Client: What surface does this antibody Fv cover on Caenorhabditis elegans vitellogenin-1?

Target: SVCKVQKNQIRTFDDVLYNTPLTTCYSLIAKDCSEEPTFAVLSKKTEKNSEEMIIKVIRGEQEIVAQLQNEEIRVKVDGKKILSEDYSAHQIERLGESDIVIELPEGEVRFDGYTIKTQLPSYSRKNQLCGLCGNNDDESTNEFYTSDNTETKDIEEFHRSYLLKNEECE

Starting Fv: VH: EVQLVQSGAEVKKPGSSVKVSCKASGGTFSNYAISWVRQAPGQGLEWMGGIIPIFGTANYAQKFQGRVTITADESTSTAYMELSSLRSEDTAVYYCARGKWRGSAFDIWGQGTLVTVSS VL: NFMLTQPHSVSESPGKTVTISCTRSSGSIASNYVQWYQQRPGSAPTTVIYEDNQRPSGVPDRFSGSIDSSSNSASLTISGLKTEDEADYYCQSYDSSTHWVVFGGGTKLTVL

Modelled complex:
Amino acid sequence: SVCKVQKNQIRTFDDVLYNTPLTTCYSLIAKDCSEEPTFAVLSKKTEKNSEEMIIKVIRGEQEIVAQLQNEEIRVKVDGKKILSEDYSAHQIERLGESDIVIELPEGEVRFDGYTIKTQLPSYSRKNQLCGLCGNNDDESTNEFYTSDNTETKDIEEFHRSYLLKNEECE
Amino acid sequence: EVQLVQSGAEVKKPGSSVKVSCKASGGTFSNYAISWVRQAPGQGLEWMGGIIPIFGTANYAQKFQGRVTITADESTSTAYMELSSLRSEDTAVYYCARGKWRGSAFDIWGQGTLVTVSS
Amino acid sequence: NFMLTQPHSVSESPGKTVTISCTRSSGSIASNYVQWYQQRPGSAPTTVIYEDNQRPSGVPDRFSGSIDSSSNSASLTISGLKTEDEADYYCQSYDSSTHWVVFGGGTKLTVL
């Protein structure tokens, strides 16, 4: 299953397409919401009117933040910038001039500054996925679950529940 | 402005437990790491453990493994630290502190909570 | 895992410069960022240096941080000392192998 985030749209793991204008605040894109989480993917816009994004991937005990800077992907691991020659030591692969893959325990995230593709197994017996990418349950229903696990058909309520507002963003 | 406001001072008997709260005012924890750091009278800072609320996992310093439980409630922007099997040497000021990640600088500290363990 | 060792105390006169060291016992000091905190009596700590050498907004530029890989240490340097700088100072880093936050033992700065 693949969840795609691009141009203020999300196509979920269950192939549901909807508009979600991301903000300069982080939003939870996809997360392992099981009793022992293994990953989380978050994203925000670089600026209010930009299609360019910053991605944050939490992978076990490690934080990876990537963004496009001066037409090159720049990567920080646990807050410290790393050089492209060190990417493979952190299970990150450069696929082109501005395109990277970040490995997950059972999948991967591809990012080029403008598109986020999160690819997971078609199903997972151990995963309870949550976030704007949906729950990956192999059903193309219009069910949305907020961050407090409440079912809703209100897209804006769903989006707001995964928005991480704070004093540093809008 | 974001502030971390902790629960009030407590006096406890040996063998009991204490649960200290830490609430963010004017902000949220979900995109931050929250750590608990204690300081015994006249002593230095000692990291006890922390949590990444959006991720939902906590980790603990080896010294406190098995005695400390750190949790967070994203809906109320409140973190908790519970220390069990209290001893007199657990008398200390307990701080919560916020940072962007576990290894990042703590940019906001709570006011501290004095826990006194005495018979 | 590693320890961070600081001198127990340092003292210096107003207007002078002091340097507080923070030595890492194993592994490289450059593996993770070093932070520095100031703590006045009865108060919570506040950050004076983060990411080795960066100052938060509001911290005077007479505070500076540096890393010395050859001695495997970080340093906090305070120039133009003022009496208000009298405080306890702690370095802090992160152990990526254990995922623990590590504090130095603290240094009491006296401004005479």

Consultant: It covers a hydrophobic patch of strands rimmed by charged loops. All structures and outcomes here are computed predictions, not measurements. HC and LC mark the binder's heavy and light chains, each numbered sequentially; unprefixed residues are the target's. HC Ile54 and HC Phe55 lie on the patch, around Leu28 and Ile58, while the LC reaches Lys80.

Client: What about methionine in place of HC Ile54, glutamine in place of HC Gly56 and arginine in place of LC His99?

Consultant: This mutant scores far below the start, our first baseline. HC Ile54 normally rests against Leu28 and Leu164, and LC His99 against Glu61. The mutant has no reliable placement, so the cause is unclear.

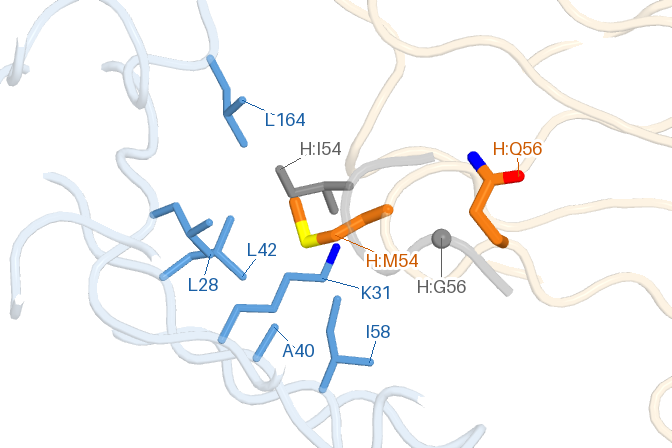
Mutations at HC 54 and 56 near Leu28, Lys31 and Leu164, with old side chains gray, new ones orange and target residues blue. Dashes in these pictures mark polar contacts in a single prediction; the text counts only contacts that most of the models share.

Client: And alanine in place of HC Gly50, tyrosine in place of HC Trp101 and glutamate in place of LC Gln54?

Consultant: They are predicted to destabilize the complex. Only HC 101 contacts the target: tyrosine lies against Asp78 and Gly79, losing tryptophan's hydrogen bond to Asp78 and its reach to Ile58, Gln62 and Glu63. The smaller ring may contribute.

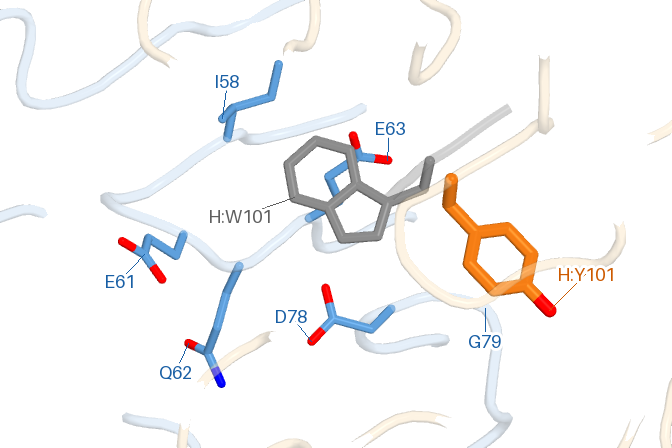
Tyrosine in place of HC Trp101, with Ile58, Glu63, Asp78 and Gly79.

Client: Suppose tyrosine goes in place of HC Trp101, HC Ala105 and HC Ile108?

Consultant: That scores far below the baseline. The latter two positions have no stable target contact beforehand, and the mutant's placement is too uncertain to explain the drop.

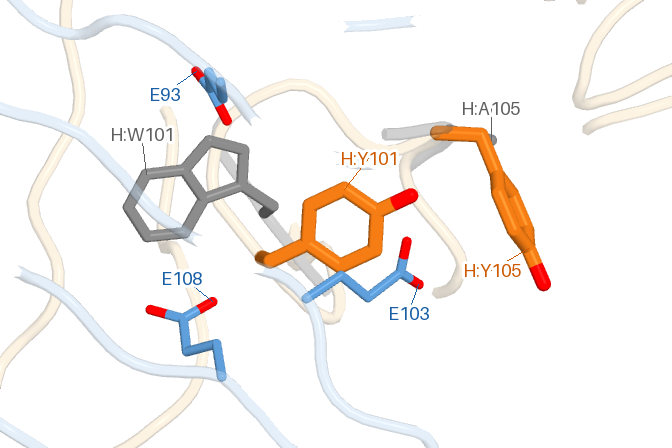
Tyrosines in place of HC Trp101 and HC Ala105, with Glu93, Glu103 and Glu108, the old binder overlaid on the new pose.

Client: How about aspartate in place of HC Asn31, tyrosine in place of HC Trp101 and leucine in place of LC Val101?

Consultant: This scores above the baseline and replaces it. HC Asp31 forms a salt bridge with Lys56, where asparagine offers a hydrogen bond. HC Tyr101 again meets Asp78 and Gly79, and LC Leu101 makes no lasting contact. Charge pairing is a plausible cause, though not isolated.

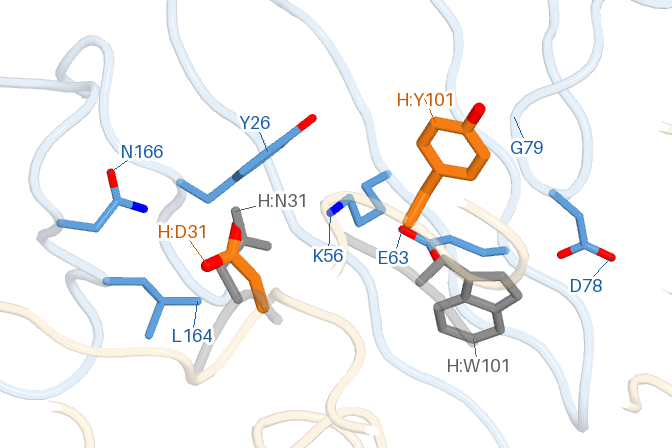
Mutations at HC 31 and 101, with Lys56, Asp78 and Gly79.

Client: What of asparagine in place of HC Asp31, asparagine in place of HC Ser35 and valine in place of LC Leu101?

Consultant: The prediction is a less stable complex. HC 31 keeps a backbone hydrogen bond to Lys56 but loses the salt bridge. Neither other position engages the target, which again suggests the charge matters.

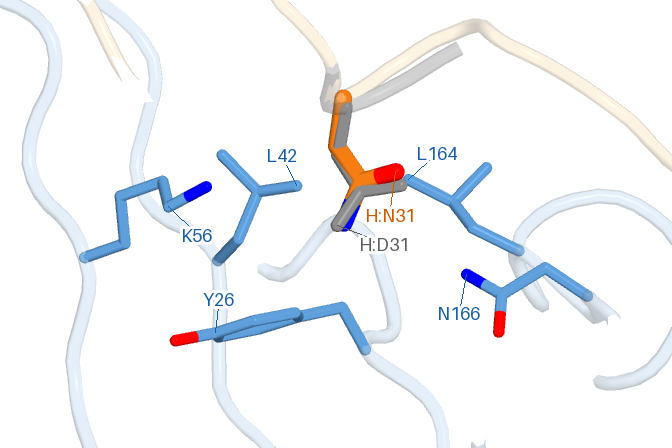
Asparagine in place of HC Asp31, with Lys56 and Leu164.

Client: And phenylalanine in place of HC Thr57, glutamate in place of LC Ala30 and tryptophan in place of LC Ser31?

Consultant: Together they score far below the baseline. HC 57 shifts from grazing Pro37 to resting on Glu61, and both new LC residues bond to Lys80 through their backbones. HC Ile54 loses Leu164, so added bulk may disturb the fit.

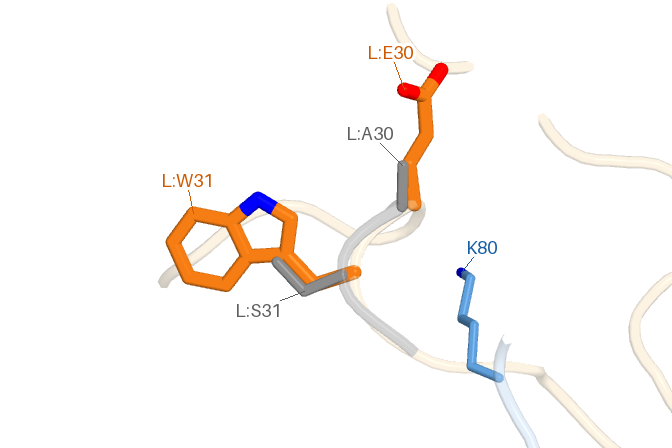
Mutations at LC 30 and 31, with Lys80.

Client: What happens with threonine in place of HC Ala33 and valine in place of LC Leu101?

Consultant: It scores about level, so the baseline stays. HC Thr33 gains only a glancing touch on Glu63, and LC 101 still has no stable contact.

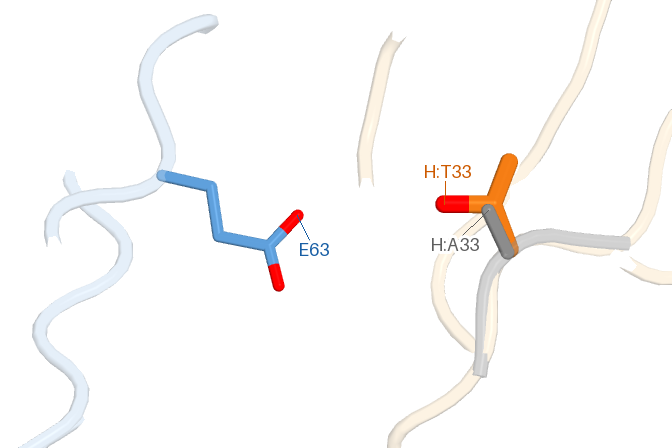
Threonine in place of HC Ala33, with Glu63.

Client: Histidine in place of HC Thr28, glutamine in place of HC Ile54 and histidine in place of LC Tyr94?

Consultant: These are predicted to destabilize the complex greatly. In the baseline, HC Thr28 meets Lys165 and Asn166, HC Ile54 nestles among Leu28, Leu42 and Leu164, and LC Tyr94 hydrogen-bonds to Asp78. Polar glutamine probably suits those leucines poorly, but no dependable pose emerges to check this.

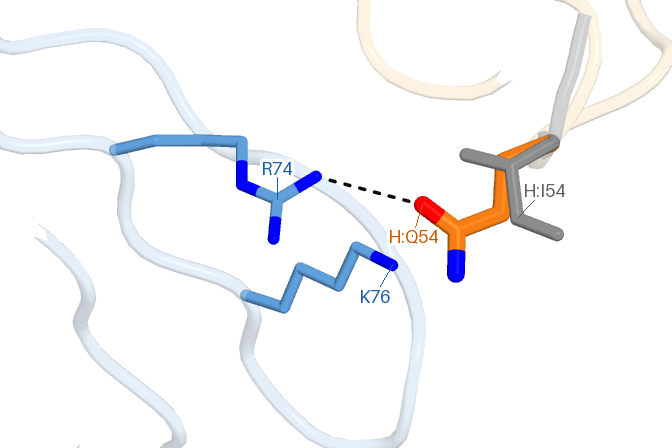
Glutamine in place of HC Ile54, with Arg74 and Lys76, the old binder overlaid on the new pose.

Client: What about serine in place of HC Gly99, histidine in place of LC Asn32 and valine in place of LC Leu101?

Consultant: This mutant scores far above the baseline, and all three mutations carry forward. Where asparagine only brushes Lys80, LC His32 lies against it and hydrogen-bonds to the Asp78 backbone. HC Tyr101 trades Asp78 for Glu63 and Val65. HC Ser99 makes no regular target contact, but replacing glycine may stiffen the third HC loop.

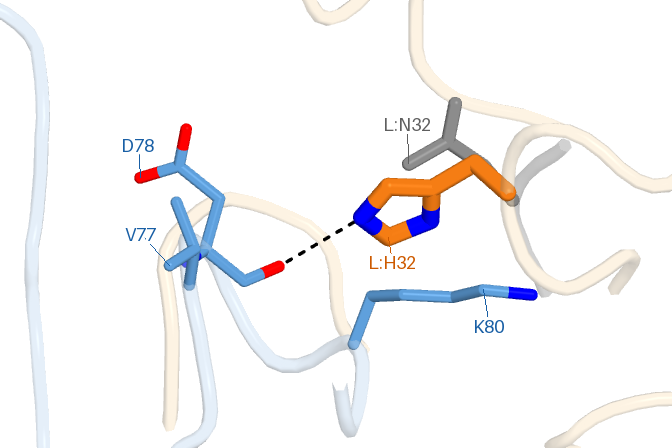
Histidine in place of LC Asn32, with Val77, Asp78 and Lys80.

Client: And threonine in place of HC Ser99 with asparagine in place of LC His32?

Consultant: Predicted stability hardly changes, and the baseline stands. LC 32 loses its hydrogen bond and again just brushes Lys80, while HC 99 stays off the target. The earlier gain may therefore owe more to replacing glycine than to histidine.

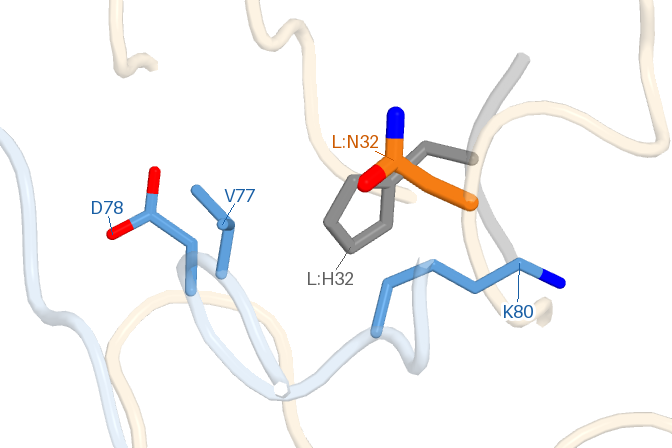
Asparagine in place of LC His32, with Val77, Asp78 and Lys80.

Client: How does aspartate in place of HC Ile52 fare?

Consultant: It scores far below the baseline. Isoleucine, in the second HC loop, sits against Ile58 and Glu63. Aspartate gives up that packing and brings a negative charge close to Glu63, which probably repels it.

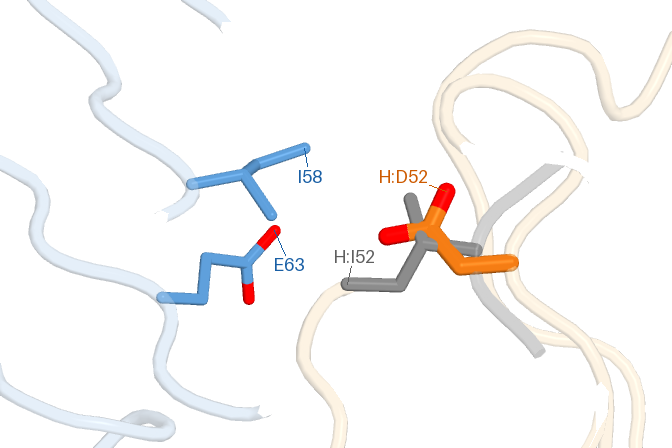
Aspartate in place of HC Ile52, with Ile58 and Glu63.

Client: What of proline in place of HC Thr28, alanine in place of HC Ser99 and tyrosine in place of HC Ile108?

Consultant: They are predicted to stabilize the complex, giving a new baseline. HC 28 exchanges a hydrogen bond to the Lys165 backbone for packing against Asn166 and Glu168, and the HC Gly27 backbone now bonds to Glu167. Proline may steady the first HC loop, though the other mutations could act indirectly.

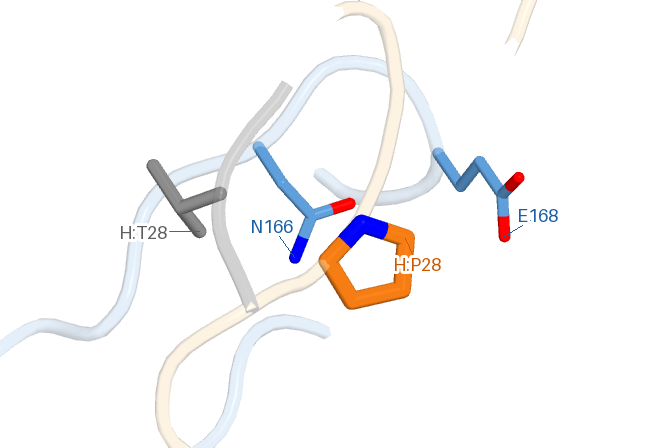
Proline in place of HC Thr28, with Asn166 and Glu168, the old binder overlaid on the new pose.

Client: Tryptophan in place of HC Asp31 and lysine in place of LC His32?

Consultant: The pair scores far below the baseline, with no trustworthy placement. Tryptophan cannot keep the Lys56 salt bridge, and lysine would put positive charge near Lys80. Either could be responsible.

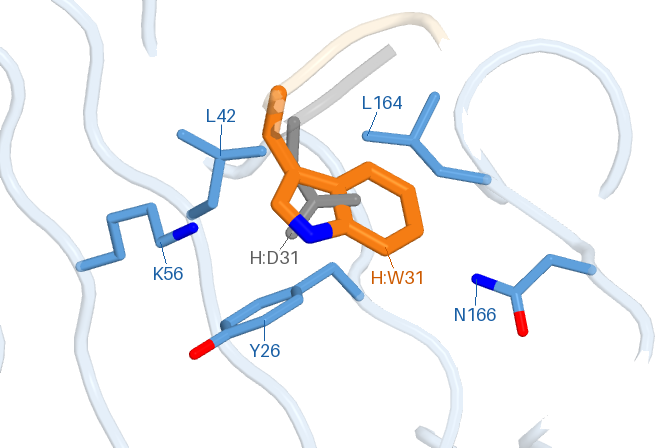
Tryptophan in place of HC Asp31, with Tyr26, Lys56 and Leu164.

Client: And lysine in place of HC Pro28 with tyrosine in place of HC Arg102?

Consultant: A large destabilization is predicted. HC Arg102 hydrogen-bonds with Gly60, Glu61, Glu63 and Gly79, whereas tyrosine merely skims the two glutamates. HC Lys28 also approaches the like-charged Lys44, so both mutations may hurt.

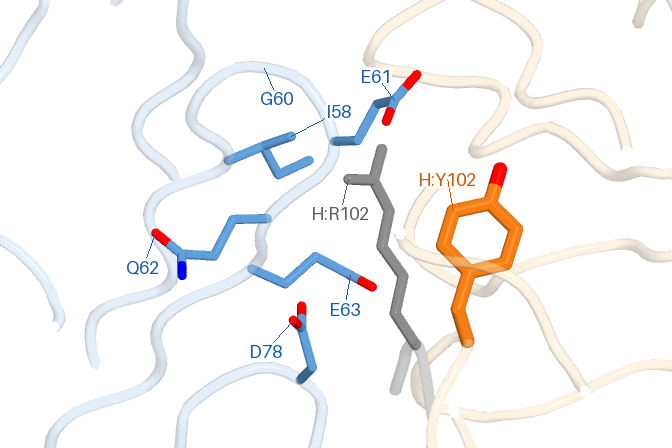
Tyrosine in place of HC Arg102, with Gly60, Glu61, Glu63 and Asp78.

Client: Which design comes out best?

Consultant: The one with HC Pro28, HC Asp31, HC Ala99, HC Tyr101, HC Tyr108 and LC His32. It scores far above the start, with a confidently predicted interface.

Its sequence: VH: EVQLVQSGAEVKKPGSSVKVSCKASGGPFSDYAISWVRQAPGQGLEWMGGIIPIFGTANYAQKFQGRVTITADESTSTAYMELSSLRSEDTAVYYCARAKYRGSAFDYWGQGTLVTVSS VL: NFMLTQPHSVSESPGKTVTISCTRSSGSIASHYVQWYQQRPGSAPTTVIYEDNQRPSGVPDRFSGSIDSSSNSASLTISGLKTEDEADYYCQSYDSSTHWVVFGGGTKLTVL

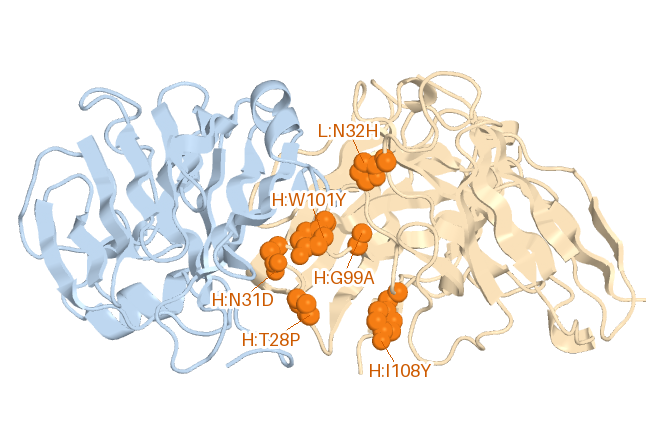
The final complex, target pale blue and binder pale orange, with side chains that differ from the start as orange spheres.

Client: So what does this target want?

Consultant: The predictions favor hydrophobic side chains at HC 52, 54 and 55 over the Leu28 and Ile58 patch, aspartate at HC 31 facing Lys56, and arginine at HC 102 along Glu61 and Glu63. More tentatively, they favor proline at HC 28 and a small residue other than glycine at HC 99. Tyrosine fits at HC 101, and histidine or asparagine at LC 32. They disfavor polar residues on the patch, bulk at HC 31, and like charges beside Glu63, Lys44 or Lys80. Only the penalty for aspartate at HC 52 rests on a lone mutation; the rest is inferred from combinations and contacts.